The target was a Roadblock/LAMTOR2 domain-containing protein from Actinomycetota.

Target sequence: MYESAEKAFKEMLDISTDIDKAILYAGETVVTSNFPESLNAAMIAKGQQLAAMGDARAADMKSAPLTQLVVDAGCAGMVFFAREPKADGLAVLATGKKDSRIGLVFYDMKTCMRDAQEVEEEAEAEA

Starting minibinder sequence: NKKGKPRIIGFKDIDGDPTLIIQLKGRTKEEVEKEIEELENSPDKDSPAIKKQITFLKEILKNL

All structures and binding outcomes described here were computed predictions, and none was measured experimentally.

## Round 1

The predicted effect of p.Leu20Ala on binding was essentially null, and the starting design remained the current lead. That design had no reliable placement on the target, so no earlier contacts could be compared. In the variant, Ala20, on the binder's second strand, formed backbone hydrogen bonds with target Gln68 and Val70 and rested against Leu69.

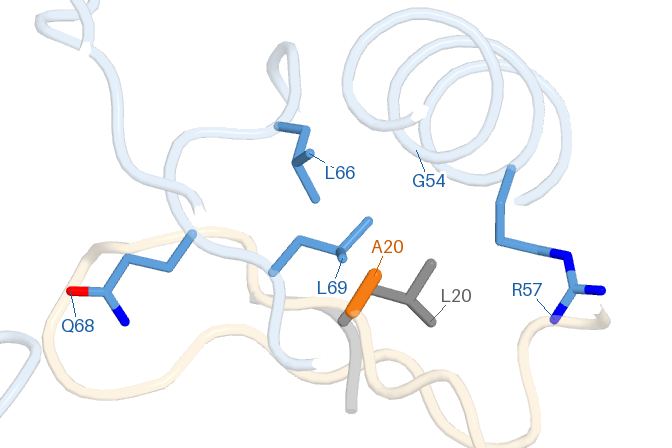
Binder p.Leu20Ala, with the old side chain gray, the new one orange, and target Gly54, Arg57, Leu66, Gln68 and Leu69 blue. In every panel, a dashed line is a polar contact in that particular model; some don't hold up in repeat predictions, and the text doesn't count them.

## Round 2

With p.Asp15Tyr in place, predicted binding was far stronger, and the variant became the current lead. Where the starting design had lacked a dependable pose, loop residue Tyr15 now grazed target Tyr107. An aromatic ring may have suited this neighbor better than a carboxylate, but so light a contact did not explain the size of the gain.

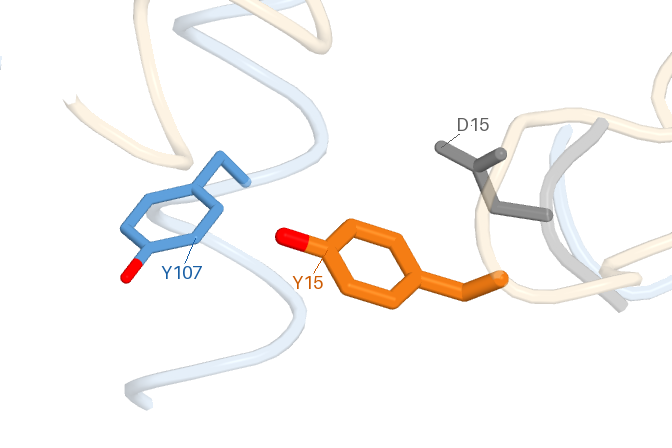
Binder p.Asp15Tyr beside target Tyr107.

## Round 3

The p.Glu35Tyr substitution probably caused a large loss in modelled affinity and was not retained. Glu35, in the first helix, had brushed target Arg101, whereas Tyr35 made no stable contact. The binder shifted: its Pro48 and Ala49 left target Tyr107, and its Lys52 lost a hydrogen bond to target Gln68, although new packing appeared elsewhere. Attraction between Glu35 and Arg101 may have helped orient the binder.

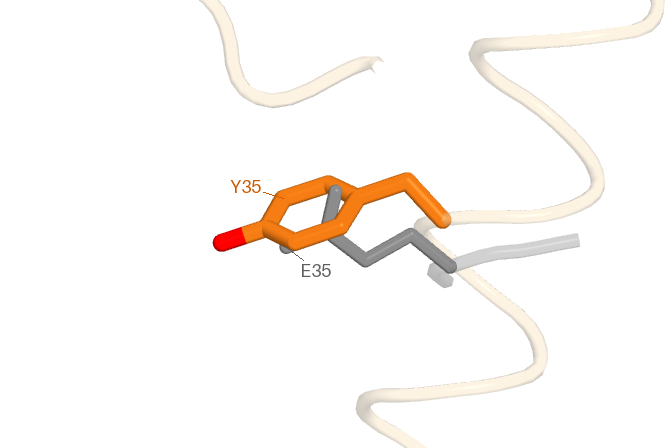
Binder p.Glu35Tyr, with the earlier binder overlaid on the new pose and no target residue near enough to draw.

## Round 4

Introducing p.Ile21Tyr greatly weakened predicted binding, leaving the current lead unchanged. Ile21, on the second strand, had lain against target Val70. Tyr21 kept that contact, reached target Ile102 and Asp72, and hydrogen-bonded to the latter. However, binder Gln53 lost its hydrogen bond to the target Leu104 backbone, and binder Phe56 left target Gly103. The bulky ring may have pushed the second helix out of position.

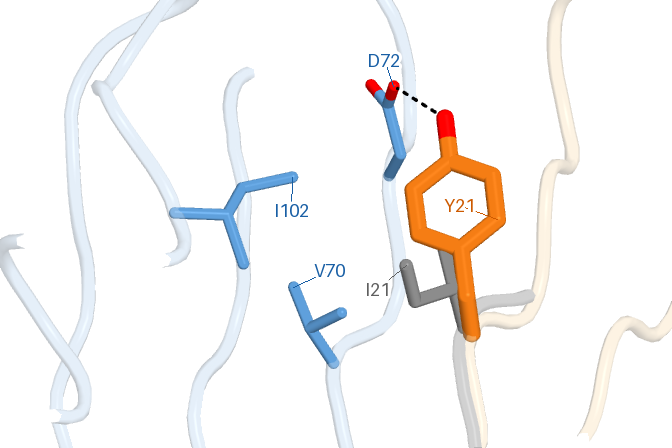
Binder p.Ile21Tyr with target Val70, Asp72 and Ile102.

## Round 5

The p.Asp17Tyr variant was predicted to bind worse than the current lead and was set aside. Asp17, on the second strand, had contacted target Thr67 and formed a salt bridge with Lys110. Tyr17 leaned against target Gln68 and Lys110, but a neutral ring could not replace the charge pair, which likely accounted for the loss.

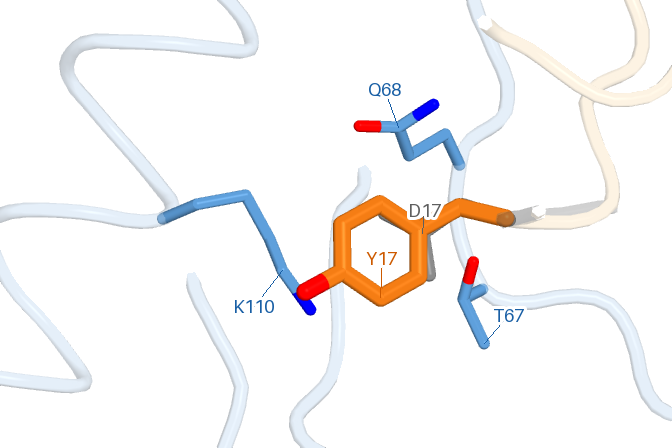
Binder p.Asp17Tyr with target Thr67, Gln68 and Lys110.

## Round 6

Together, p.Gln53His, p.Phe56Trp and p.Ile60Lys were judged highly detrimental to predicted binding and were discarded. All lay in the second helix. Gln53 had hydrogen-bonded to the backbone of target Ile102, Gly103 and Leu104; Phe56 had covered target Ile102, Gly103 and Phe106; and Ile60 had skimmed Ile102. The variant could not be placed confidently. Lost hydrogen bonds, crowding and a charge near a hydrophobic patch were plausible but inseparable causes.

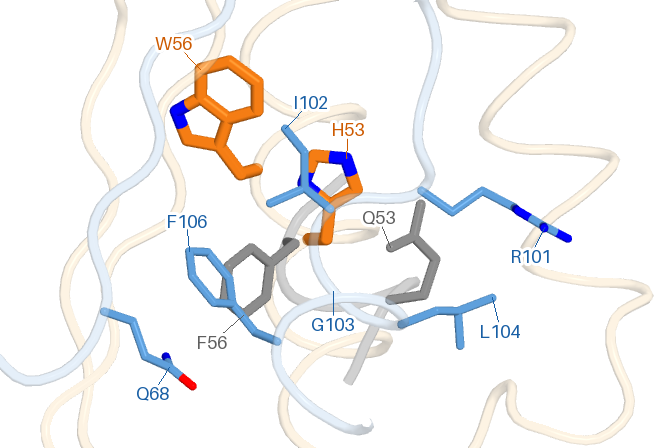
Binder p.Gln53His and p.Phe56Trp, overlaid on the earlier pose, with target Gln68, Arg101 to Leu104, and Phe106.

## Round 7

The combined effect of p.Pro18His, p.Thr19Ile and p.Gln53His on predicted binding was unfavorable, and none was kept. On the second strand, His18 preserved the proline's contacts and also reached target Leu66, while Ile19 still touched target Gln68 but lacked the threonine's hydrogen bond to it. His53 bonded to the target backbone at Gly103 but no longer at Ile102 or Leu104. These polar losses may have outweighed the new contacts, though no substitution was isolated.

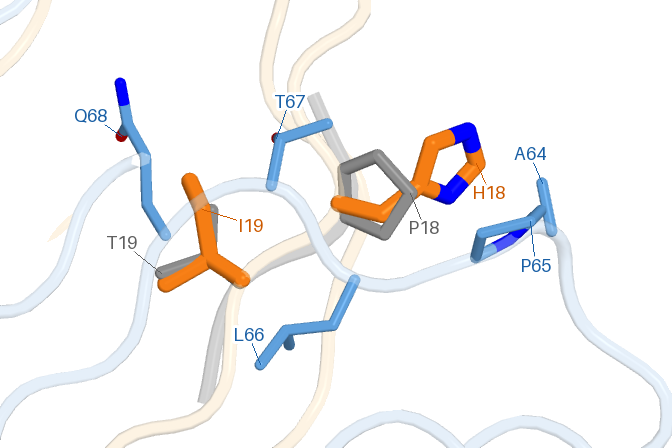
Binder p.Pro18His and p.Thr19Ile with target Ala64 to Gln68.

## Round 8

With p.Ile22Ala in place, predicted binding was far weaker than for the current lead, which stood. Ile22 had paired its backbone with target Val70 and Asp72 and nestled against Val71. The variant had no reliable pose. Alanine can make the same backbone bonds, so the branched hydrophobic side chain was probably needed to support the strand pairing or the binder's fold.

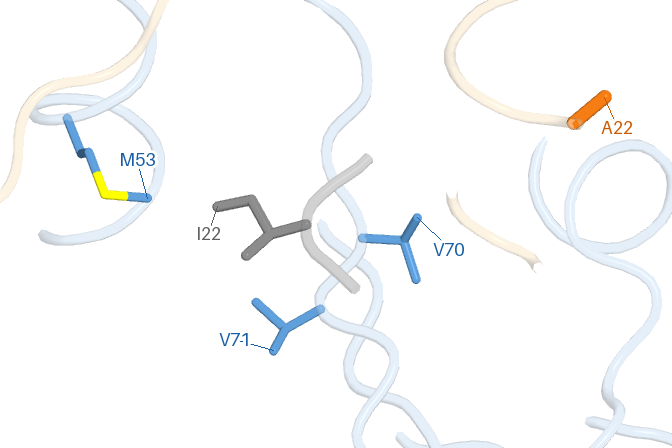
Binder p.Ile22Ala, overlaid on the earlier pose, with target Met53, Val70 and Val71.

## Round 9

The p.Gln53Ile substitution probably brought a large drop in computed affinity and was rejected. The variant lacked a dependable pose. Gln53 had sat against target Arg101, Gly103 and Leu104 while hydrogen-bonding to the backbone there, which an isoleucine side chain cannot do. Together with the histidine variants, this suggested that the site favored both the reach and the amide of glutamine.

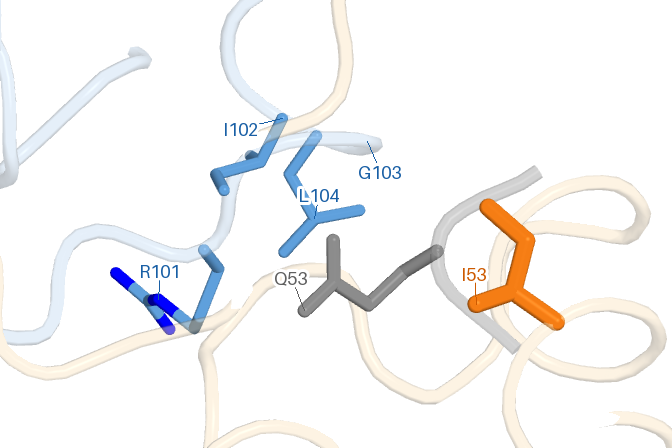
Binder p.Gln53Ile, overlaid on the earlier pose, with target Arg101 to Leu104.

## Round 10

Introducing p.Phe56Leu weakened predicted binding, so phenylalanine was retained. Leu56 still met target Ile102 and Phe106 but lost the contact with Gly103. Glycine leaves a shallow hollow on a helix, which the flat aromatic ring probably filled better.

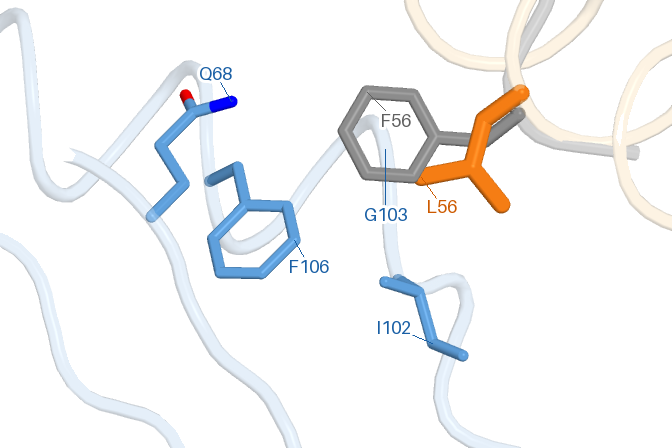
Binder p.Phe56Leu with target Gln68, Ile102, Gly103 and Phe106.

## Round 11

The p.Lys12Leu variant was predicted to bind much like the current lead and was not adopted. Both lysine and leucine at this first-strand position only grazed target Ser63, consistent with a peripheral site where charge mattered little.

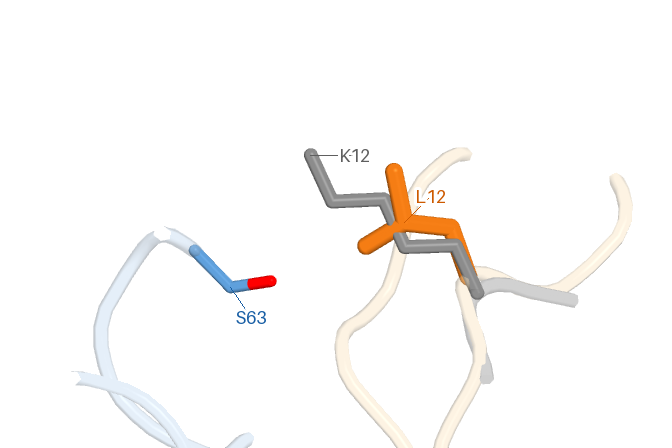
Binder p.Lys12Leu beside target Ser63.

## Round 12

The p.Asp13Thr substitution was judged very damaging to predicted binding and was discarded. Asp13, on the first strand, had hydrogen-bonded to target Gln68, whereas the variant could not be positioned with confidence. Threonine may have lacked the geometry or negative charge suited to this spot.

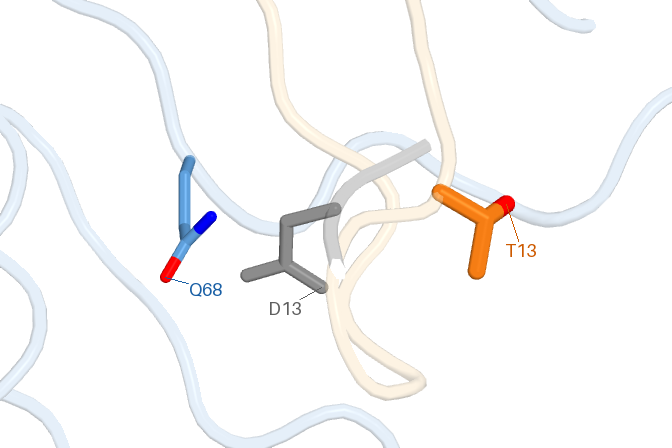
Binder p.Asp13Thr, overlaid on the earlier pose, beside target Gln68.

## Round 13

The predicted effect of p.Lys52Met on binding was favorable, and the variant became the current lead. Lys52, in the second helix, had hydrogen-bonded to target Gln68 and lain across Gly103, Phe106 and Tyr107. Met52 gave up that bond, kept the packing and extended it to target Lys110, which also gained a salt bridge with binder Asp13. Methionine probably suited this largely nonpolar surface while removing a like charge near Lys110.

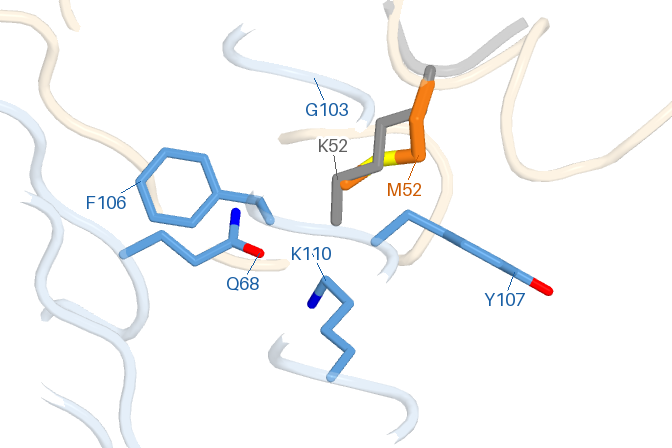
Binder p.Lys52Met with target Gln68, Gly103, Phe106, Tyr107 and Lys110.

## Round 14

With p.Gln23Glu in place, predicted binding was far weaker, and the current lead was kept. Gln23, on the second strand, had lightly touched target Asp72. Glu23 put a negative charge beside that carboxylate, and repulsion probably outweighed a new salt bridge between binder Arg27 and the same aspartate.

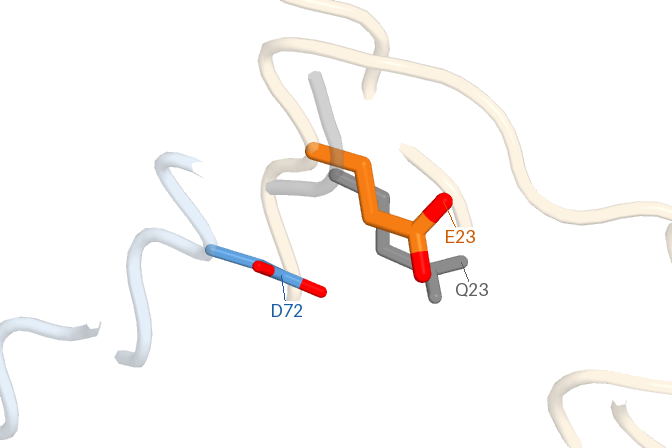
Binder p.Gln23Glu beside target Asp72.

## Round 15

Combining p.Asp17Ser, p.Leu24Phe and p.Pro48Met probably caused a large loss in modelled affinity, and the variant, which had no reliable pose, was dropped. Asp17 had formed a salt bridge with target Lys110, loop residue Leu24 had contacted target Asp72 and Ala73, and Pro48 in the second helix had rested on target Tyr107. Removal of the salt bridge echoed round 5, but individual contributions were unresolved.

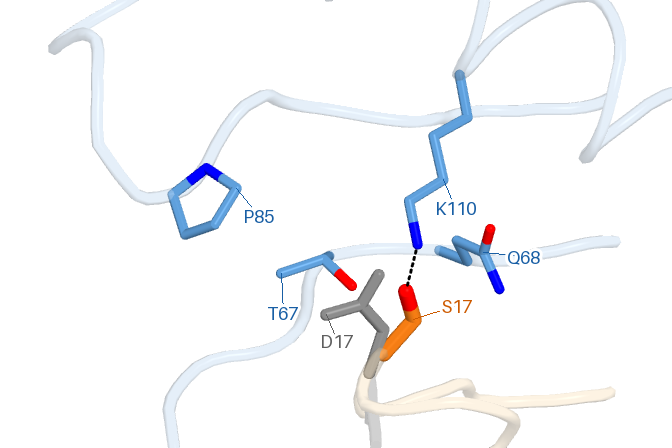
Binder p.Asp17Ser with target Thr67, Gln68, Pro85 and Lys110.

## Round 16

Jointly, p.Asn1Gly, p.Lys12Gln and p.Leu24Phe strengthened predicted binding, and all were carried into the current lead. Position 1 made no stable contact before or after, and Gln12 lost the lysine's slight touch on target Ser63. Phe24 kept the backbone pairing with target Asp72 but shifted its packing from Asp72 and Ala73 to the hydrophobic Val71, while binder Gln23 gained a hydrogen bond to Asp72. This rearrangement was a plausible source of the gain, though no substitution could be credited alone.

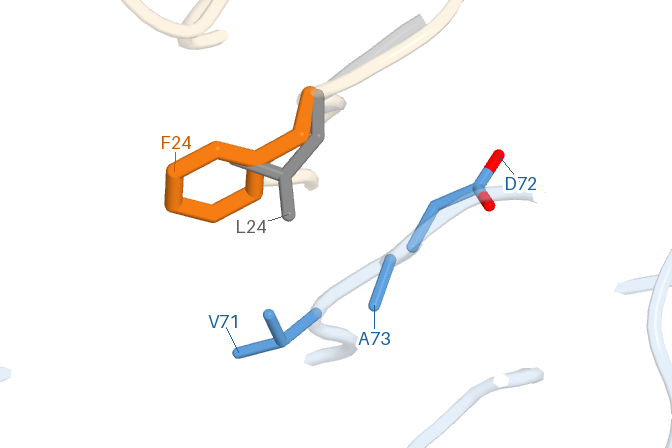
Binder p.Leu24Phe with target Val71, Asp72 and Ala73.

## Round 17

The p.Lys25Glu variant was predicted to bind about as well as the current lead and was not adopted. Both side chains at this loop position only skimmed target Asp72, Gly74 and Cys75, probably too loosely for the charge reversal to matter.

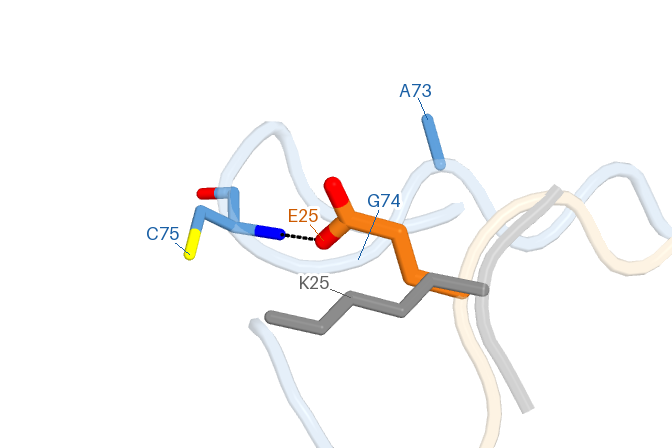
Binder p.Lys25Glu with target Ala73, Gly74 and Cys75.

## Round 18

Together, p.Phe24Tyr, p.Glu35Lys and p.Ala49Tyr were judged highly detrimental to predicted binding and were rejected. Phe24 had contacted target Val71, Glu35 had brushed target Arg101, and Ala49 in the second helix had sat against target Tyr107. No dependable pose remained. A hydroxyl near valine, a positive charge near arginine or added bulk against Tyr107 could each have contributed.

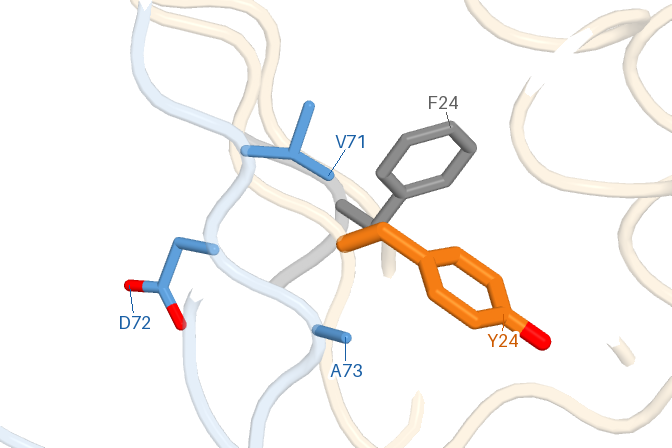
Binder p.Phe24Tyr with target Val71, Asp72 and Ala73.

## Sequence and interface preferences

The best design overall, from round 16, carried p.Asn1Gly, p.Lys12Gln, p.Asp15Tyr, p.Leu24Phe and p.Lys52Met. It had a confidently modelled interface and far better predicted binding than the starting design.

Final sequence: GKKGKPRIIGFQDIYGDPTLIIQFKGRTKEEVEKEIEELENSPDKDSPAIKMQITFLKEILKNL

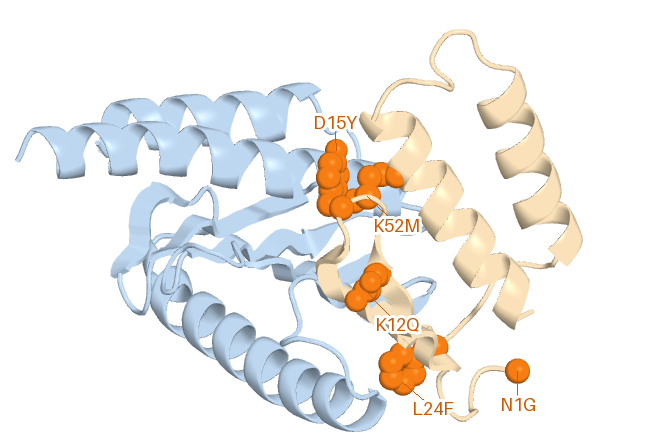
The final complex, with the target pale blue, the binder pale orange, and side chains differing from the start as orange spheres.

The predictions favored a binder strand, from Pro18 into the loop at Phe24, paired backbone to backbone with target Thr67 to Asp72. Along it they favored isoleucine at positions 21 and 22 and neutral glutamine at 23, facing target Asp72. Binder Leu20 contacted target Arg57, Leu66 and Leu69, Thr19 hydrogen-bonded to target Gln68, and Phe24 met target Val71, although the individual value of these side chains was not established.

Against the target helix spanning Ile102 to Lys110, the predictions favored nonpolar methionine at binder position 52, phenylalanine at 56, and glutamine at 53 to hydrogen-bond with the target backbone. Compact Pro48 and Ala49 and aromatic Tyr15 lay against target Tyr107, while Asp13 and Asp17 paired with target Lys110. Binder positions 12 and 25 tolerated the changes tried.

The predictions disfavored bulk at binder position 21, smaller side chains at 22 or 56, negative charge at 23, and replacement of Gln53 or of the acidic residues at 13, 17 and 35.